# Binder replacements against a Paspalum vaginatum IBR domain-containing protein

The surface covered by the binder is made of strands, loops and a stretch of helix, with lysines and arginines set among aromatic side chains. It belongs to an IBR domain-containing protein from Paspalum vaginatum, and the binder is a helical miniprotein of 90 residues.

Target sequence: MPSSPEMSVFRLRLNQELLDCASCARIIQPDKYNYKAHACPLCSRGQFYCGICMSDHSCLQVPLVHVSYSLLNDIIAHMKFKCNCKKYFPYCEFQDHWRKCQSAKYFTNRGPACVWKCTLETSFLECSKCKGLIQPPVFLLQFRDRLICSACYRPDVGTYRHCTEVEDLLQGIMVKCVACKQYLPFSTLGPHQLCDCPESKLQNIAVGLSARIKFYAQAPPKQPLQLFVPHRPVTRSRKRVLLTDGSTIDK

Starting binder: SAEEAEQLLKEKLAKLSPEQKEEAKKVIAEYDPDTDDEEAIDKFDDKVFKIIGVDKKSEDGQKILGVINNYIYWADMYTGDNSELLALVN

Modelled complex:
Amino acid sequence: MPSSPEMSVFRLRLNQELLDCASCARIIQPDKYNYKAHACPLCSRGQFYCGICMSDHSCLQVPLVHVSYSLLNDIIAHMKFKCNCKKYFPYCEFQDHWRKCQSAKYFTNRGPACVWKCTLETSFLECSKCKGLIQPPVFLLQFRDRLICSACYRPDVGTYRHCTEVEDLLQGIMVKCVACKQYLPFSTLGPHQLCDCPESKLQNIAVGLSARIKFYAQAPPKQPLQLFVPHRPVTRSRKRVLLTDGSTIDK
Amino acid sequence: SAEEAEQLLKEKLAKLSPEQKEEAKKVIAEYDPDTDDEEAIDKFDDKVFKIIGVDKKSEDGQKILGVINNYIYWADMYTGDNSELLALVN
């Protein structure tokens, strides 16, 4: 069944470093073969590598050549990022727009550096079977590139793998709880709405525990201290500039 | 520079009459920094630039717009309200 007629988006926040290669700091470019996001299935902890650095990654002495990251990169490509000119752009267009935006050239970073606001259509993080919110553990139905939640995971009747790369993405993002208006770590949204959000209890909103209810999140992020804790002078302005080969420079 | 643009905004706000300052405070306090409603965004911008008497499309208007947008971005991302922008009005 299609989702409710009120198509909706997650309202997300993330550290821009999440979408930089953890090894070389180049901006991940999901539409470029050598610069797509990859995750190390053995040691990744919410970090991504470009294709070049992934091939040289030392903890993979035997490369996992059969792992497809197409769904991860499709998700990243459909994130729409907010410029301070108040408009949203798909990720690849956002990097180019930010460099050229007249309104943005007078930008002064007044908070922790490198936090972005973005949206993602909720359909990208729904279980393909029950349409419930995807929460870790996340599974991928092989050969279909479809996300499956743990409740719908049936290894006896299908070919699945643990989709750790999407879990790594979810680990690095905050999401707004629509009931209480606070941003919180994405992986905690389901428990938050069931147990810790009084407004959600009144609205009968359940995420990840009910296949029949669509859901937004809103709570302040609490997961990574680096995302929202200024541990460096917050007035230091440093903006990444996208290079044609996918690398970045400071402005 | 961003510092010069911020000073320009402060100067325009300082020249406002008491009635204009109260109107500006109301417009700013009522504005939801997390909004994505294009009509609400346009109305906010139009009201503010009408109050301060600056053409939004001018060079000075674009500088001031960038500074205001930065304050709104900060309010959206970290504080949840427009108190820092309000403080500029006095």

All structures and outcomes here are computed, and none has been checked by experiment. Each candidate is built from, and compared with, the best design so far, called the incumbent.

## Gln62Ile

Binder Gln62, in helix 4, only grazes target Tyr106. With isoleucine here, predicted affinity is essentially unchanged, and the starting design remains the incumbent. Ile62 rests against target Gln102, but binder Tyr71 loses its hydrogen bond to target Arg110 and binder Asn70 its packing with target Thr108, so gains and losses may cancel.

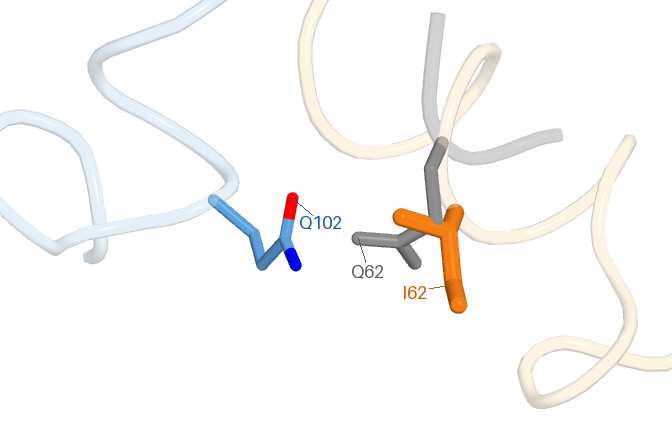
Gln62Ile beside target Gln102, with the old side chain gray, the new one orange and target residues blue. Only one of the repeated predictions is pictured each time, with dashes for its possible hydrogen bonds; only those that persist from model to model count as bonds in the text.

## Ala40Val

Binder Ala40, in helix 3, has no lasting contact with the target. The candidate performs about as well as the incumbent in silico and is set aside. Val40 also stays clear of the target, which probably explains the indifference.

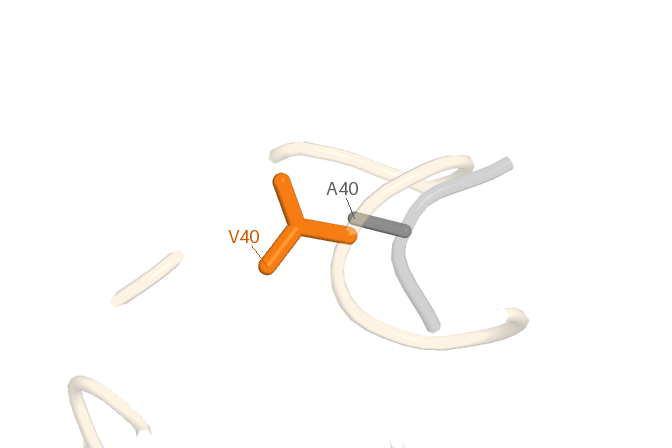
Ala40Val, with no target residue close enough to draw.

## Gly66Tyr

Binder Gly66, in helix 4, brushes target Ser103 and Tyr106. Tyrosine is predicted to destabilize the complex, and the incumbent stands. The candidate cannot be placed reliably on the target; a large ring may not fit where glycine lets the helix approach closely.

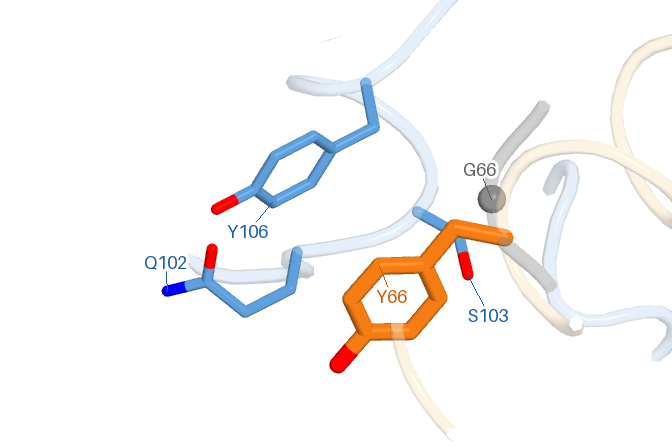
Gly66Tyr with target Gln102, Ser103 and Tyr106.

## Ala5Met + Asn69Leu

Binder Ala5, in helix 1, lies against target Tyr106. Binder Asn69, in helix 4, touches and hydrogen-bonds to target Lys86 and the Asn84 backbone. Predicted affinity decreases sharply, and the pair is dropped. No dependable binding geometry emerges. Leucine cannot make the amide's hydrogen bonds and methionine may crowd Tyr106, but their effects cannot be separated.

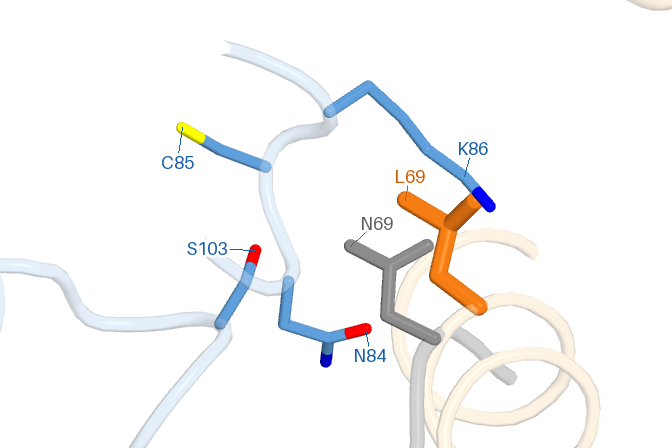
Asn69Leu with target Asn84, Cys85, Lys86 and Ser103.

## Tyr78Glu

Binder Tyr78, in helix 4, covers target Gly111 and Pro112 and hydrogen-bonds to the proline's backbone. The candidate outperforms the incumbent in silico and takes its place. Glu78 forms a salt bridge with target Arg110, which loses its hydrogen bond to binder Tyr71. Pairing with the arginine's charge seems more valuable than covering the loop with a ring.

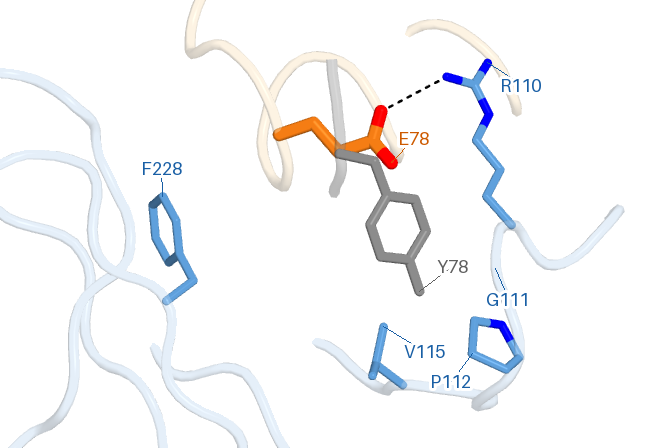
Tyr78Glu with target Arg110, Gly111, Pro112, Val115 and Phe228.

## Gln62Ile with Glu78 present

Binder Gln62 still makes only glancing contact with target Tyr106. In this background, isoleucine is predicted to stabilize the complex and joins Glu78 in the incumbent. Ile62 is just as marginal at the interface, although binder Asp34 recovers a salt bridge to target Lys117. The local contacts do not explain the gain, but a replacement's effect can evidently depend on its background.

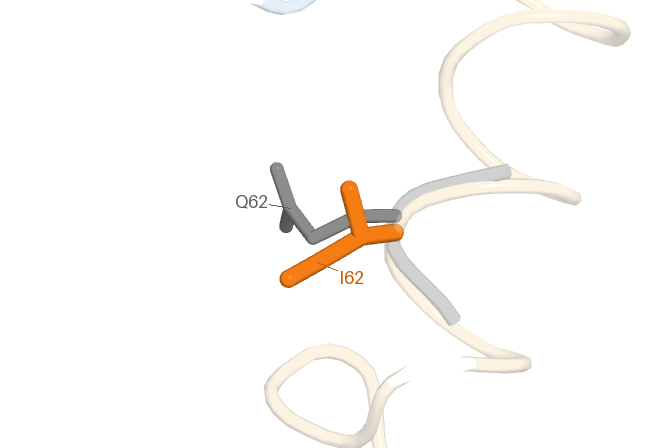
Gln62Ile, with no target residue near enough to show.

## Tyr73Asp

Binder Tyr73, in helix 4, nestles among target Lys82, Asn84, Phe107 and Lys117 and hydrogen-bonds to the backbones of Val115 and Lys117. Aspartate underperforms by a wide margin in silico and is discarded. Asp73 makes salt bridges with both lysines but gives up Phe107 and the backbone bonds. Charge pairing apparently cannot substitute for the ring's fit.

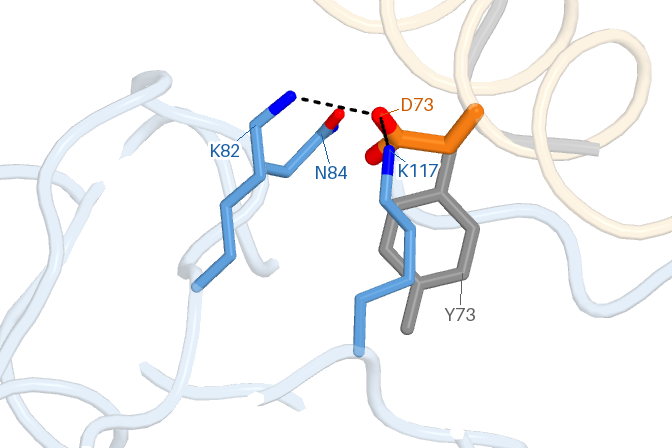
Tyr73Asp with target Lys82, Asn84 and Lys117, the old binder laid onto the new pose.

## Asp76Val

Binder Asp76, in helix 4, forms salt bridges with target Lys82, Lys117 and Lys176. Valine brings a large decrease in predicted affinity, so aspartate stays. Val76 offers only a backbone hydrogen bond to target Arg13, and binder Asp34 disengages from target Arg11. The lysine cluster probably needs a negative partner.

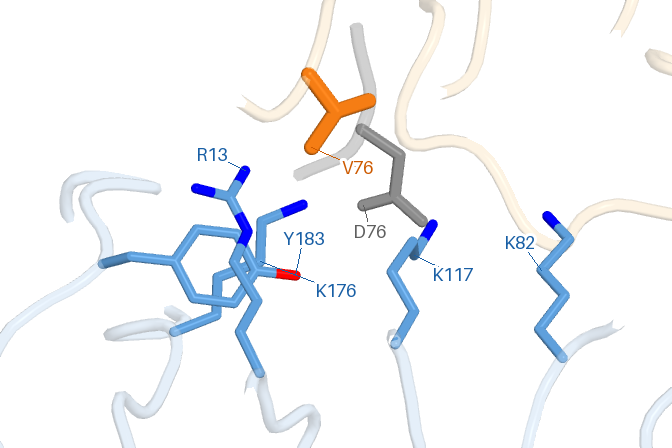
Asp76Val with target Arg13, Lys82, Lys117, Lys176 and Tyr183.

## Trp74Glu

Binder Trp74, in helix 4, spreads over target Phe107, Asn109 and Arg110 and hydrogen-bonds to the Thr108 backbone. The replacement is predicted to destabilize the complex severely and is not kept. Glu74 finds no persistent partner despite the nearby arginine, and binder Asn70 loses its own bond to Thr108. The broad indole likely seats this target loop.

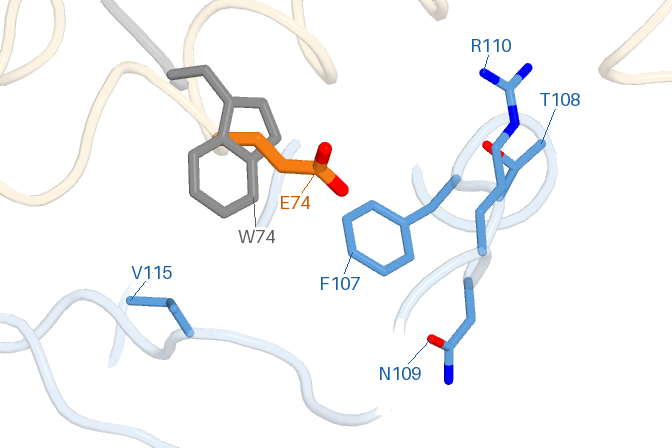
Trp74Glu with target Phe107, Thr108, Asn109, Arg110 and Val115.

## Glu78Trp

Binder Glu78 pairs with target Arg110. Predicted affinity decreases with tryptophan, leaving the incumbent in place. Trp78 lies over target Gly111 and Pro112, as tyrosine did, and has no salt bridge. Both aromatics trail glutamate, suggesting that charge matters more than bulk here.

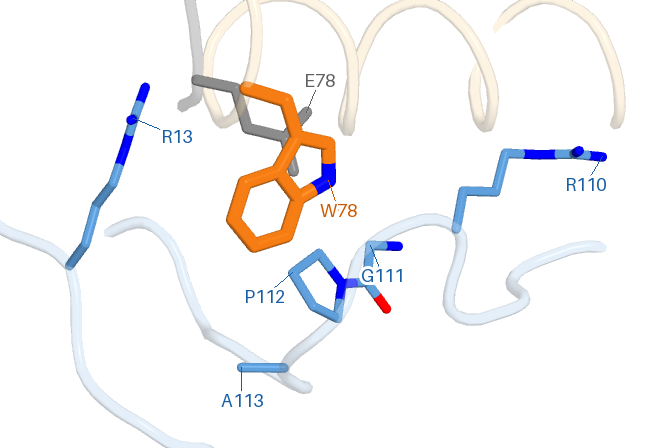
Glu78Trp with target Arg13, Arg110, Gly111, Pro112 and Ala113.

## Trp74Asp

Binder Trp74 again starts in contact with the target loop from Phe107 to Arg110. This candidate underperforms heavily in silico, and tryptophan is retained. Asp74 holds on to nothing, and the bonds from binder Asn70 to target Thr108 and binder Glu78 to target Arg110 disappear. Neither acid seems able to replace the ring's surface.

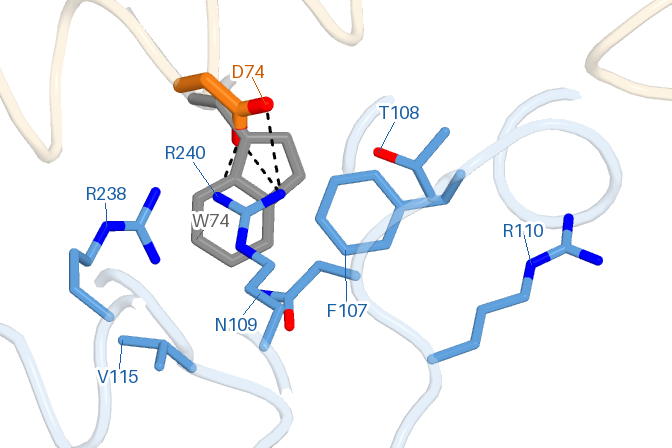
Trp74Asp with target Phe107, Thr108, Asn109, Arg110, Val115, Arg238 and Arg240.

## Asp76Thr

Binder Asp76 engages target Lys82, Lys117 and Lys176 through its charge. Threonine is predicted to destabilize the complex, though less than valine, and is rejected. Thr76 still touches Lys117 but forms no salt bridges. Its hydroxyl may suit these polar surroundings better than valine's methyl, without matching a carboxylate.

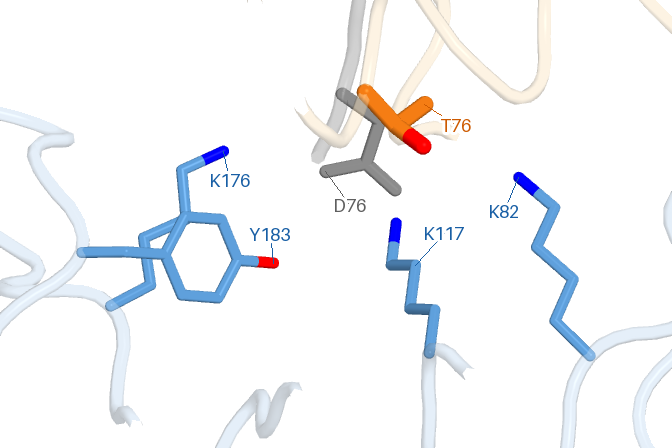
Asp76Thr with target Lys82, Lys117, Lys176 and Tyr183.

## Asp32Glu + Asp34Gln

Both residues sit in a binder loop, where Asp32 has no regular target partner and Asp34 forms salt bridges with target Arg11, Lys117 and Lys176. Predicted affinity decreases, and the incumbent carries on. Glu32 remains unengaged, while Gln34 merely skims target Lys117, Lys176 and Lys181. The lost charge is the likelier cause, though neither replacement is tested alone.

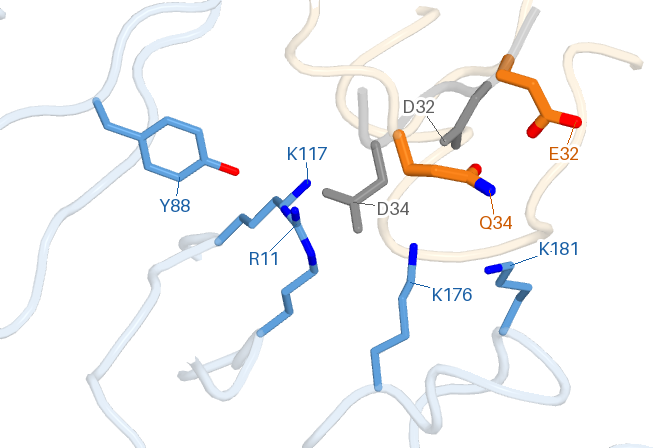
Asp32Glu + Asp34Gln with target Arg11, Tyr88, Lys117, Lys176 and Lys181.

## Ile41Asp

Binder Ile41, in helix 3, leans on target Lys86. Aspartate is predicted to destabilize the complex greatly, so isoleucine remains. The candidate's placement is too uncertain to read contacts from. Aspartate may be too short to support the lysine's aliphatic stem, or may repel binder Asp45, which already pairs with that lysine one helical turn away.

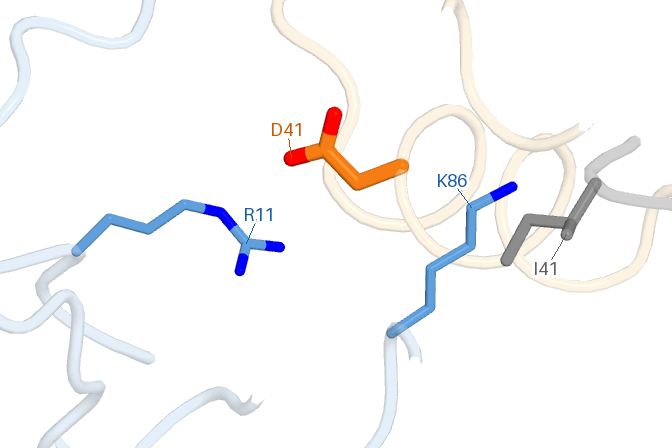
Ile41Asp with target Arg11 and Lys86, the variant laid onto the earlier design's pose.

## Asn70Trp

Binder Asn70, in helix 4, fits against target Phe107 and Thr108 and hydrogen-bonds to the Thr108 backbone. Tryptophan falls far behind the incumbent in silico and is not adopted. No trustworthy arrangement of the complex results; the indole is plausibly too large for a site suited to a small amide.

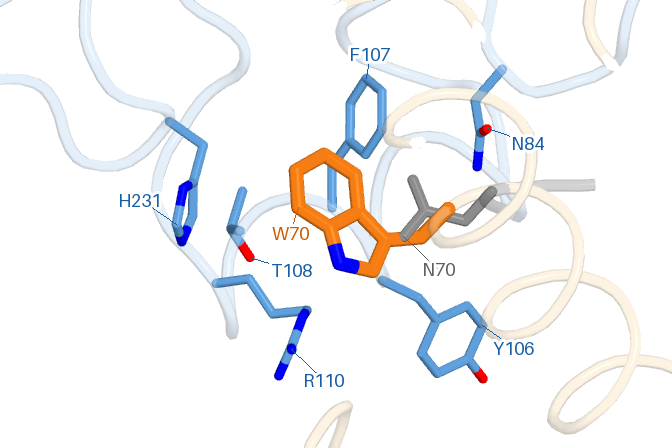
Asn70Trp with target Asn84, Tyr106, Phe107, Thr108, Arg110 and His231.

## Ile41Asp + Glu78Tyr

Binder Ile41 contacts target Lys86, and binder Glu78 pairs with target Arg110. Together the replacements cut predicted affinity steeply, and neither is kept. The binding geometry is unresolved. Ile41Asp alone causes a large loss, so the added cost of restoring tyrosine cannot be judged.

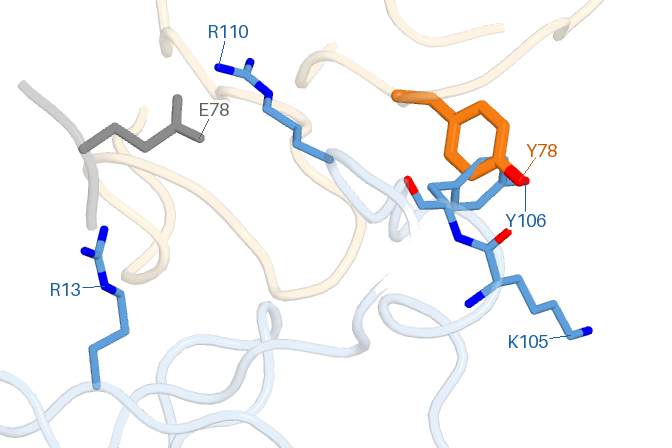
Glu78Tyr with target Arg13, Lys105, Tyr106 and Arg110, the variant laid onto the earlier design's pose.

## Lys26Glu + Ile41Gln

Binder Lys26, in helix 2, makes no sustained target contact, while Ile41 rests on target Lys86. The pair is predicted to stabilize the complex and enters the incumbent. Glu26 stays off the interface, and Gln41 preserves the Lys86 contact. Glutamine, longer than aspartate and uncharged, may suit the lysine, and Glu26 may complement the basic surface from a distance. Neither can be credited alone.

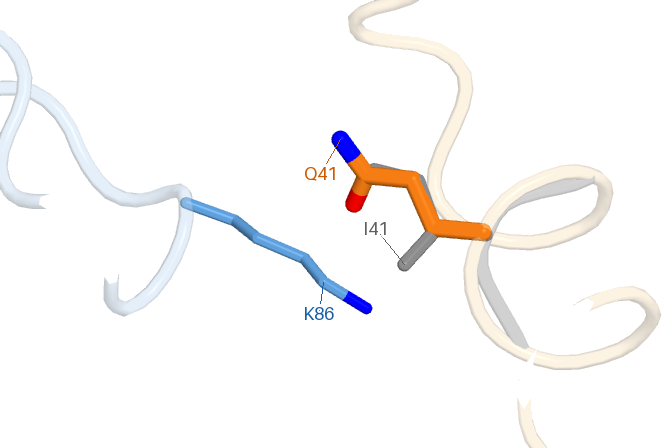
Ile41Gln with target Lys86, the old binder laid onto the new pose.

## The resulting design

The best design overall carries Lys26Glu + Ile41Gln + Gln62Ile + Tyr78Glu. It far outperforms the starting binder in silico, and its interface is modelled with confidence.

Final binder: SAEEAEQLLKEKLAKLSPEQKEEAKEVIAEYDPDTDDEEAQDKFDDKVFKIIGVDKKSEDGIKILGVINNYIYWADMETGDNSELLALVN

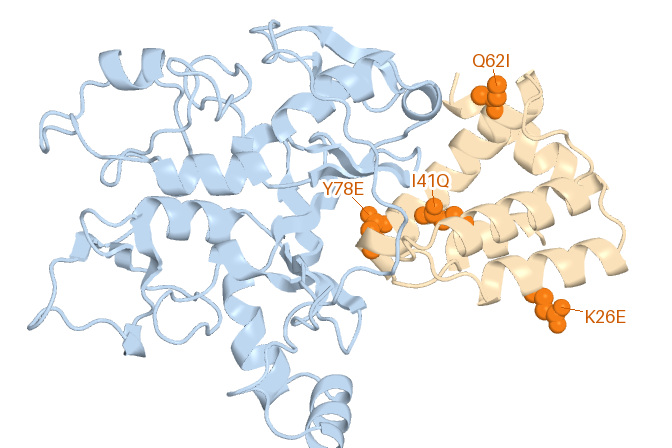
The whole final complex, with the target pale blue, the binder pale orange and side chains that differ from the start as orange spheres.

## What this target wants from a binder

The predictions favor an aromatic center flanked by acids, carried largely by helix 4. Binder Tyr73 and Trp74 supply broad rings against target Phe107 and its neighbors, along with hydrogen bonds to the target backbone. Around them, binder Asp76 pairs with target Lys117 and Lys176, and binder Glu78 with target Arg110. Binder Asp34 meets target Arg11 and the same lysines, although its support comes from a paired replacement.

Close approaches appear to need compact residues, namely Gly66 and Asn70, and possibly Asn69. Position 41 accepts an uncharged side chain that reaches target Lys86, either isoleucine or, alongside Glu26, glutamine. Ile62 helps only in the background containing Glu78, for reasons that remain unclear.

The predictions argue against large rings at binder positions 66, 70 and 78, against removing the charge at 76, and against acids at 41, 73 and 74. Even on this basic surface, an acid appears useful only where it reaches a positive partner without displacing close packing that the interface depends on.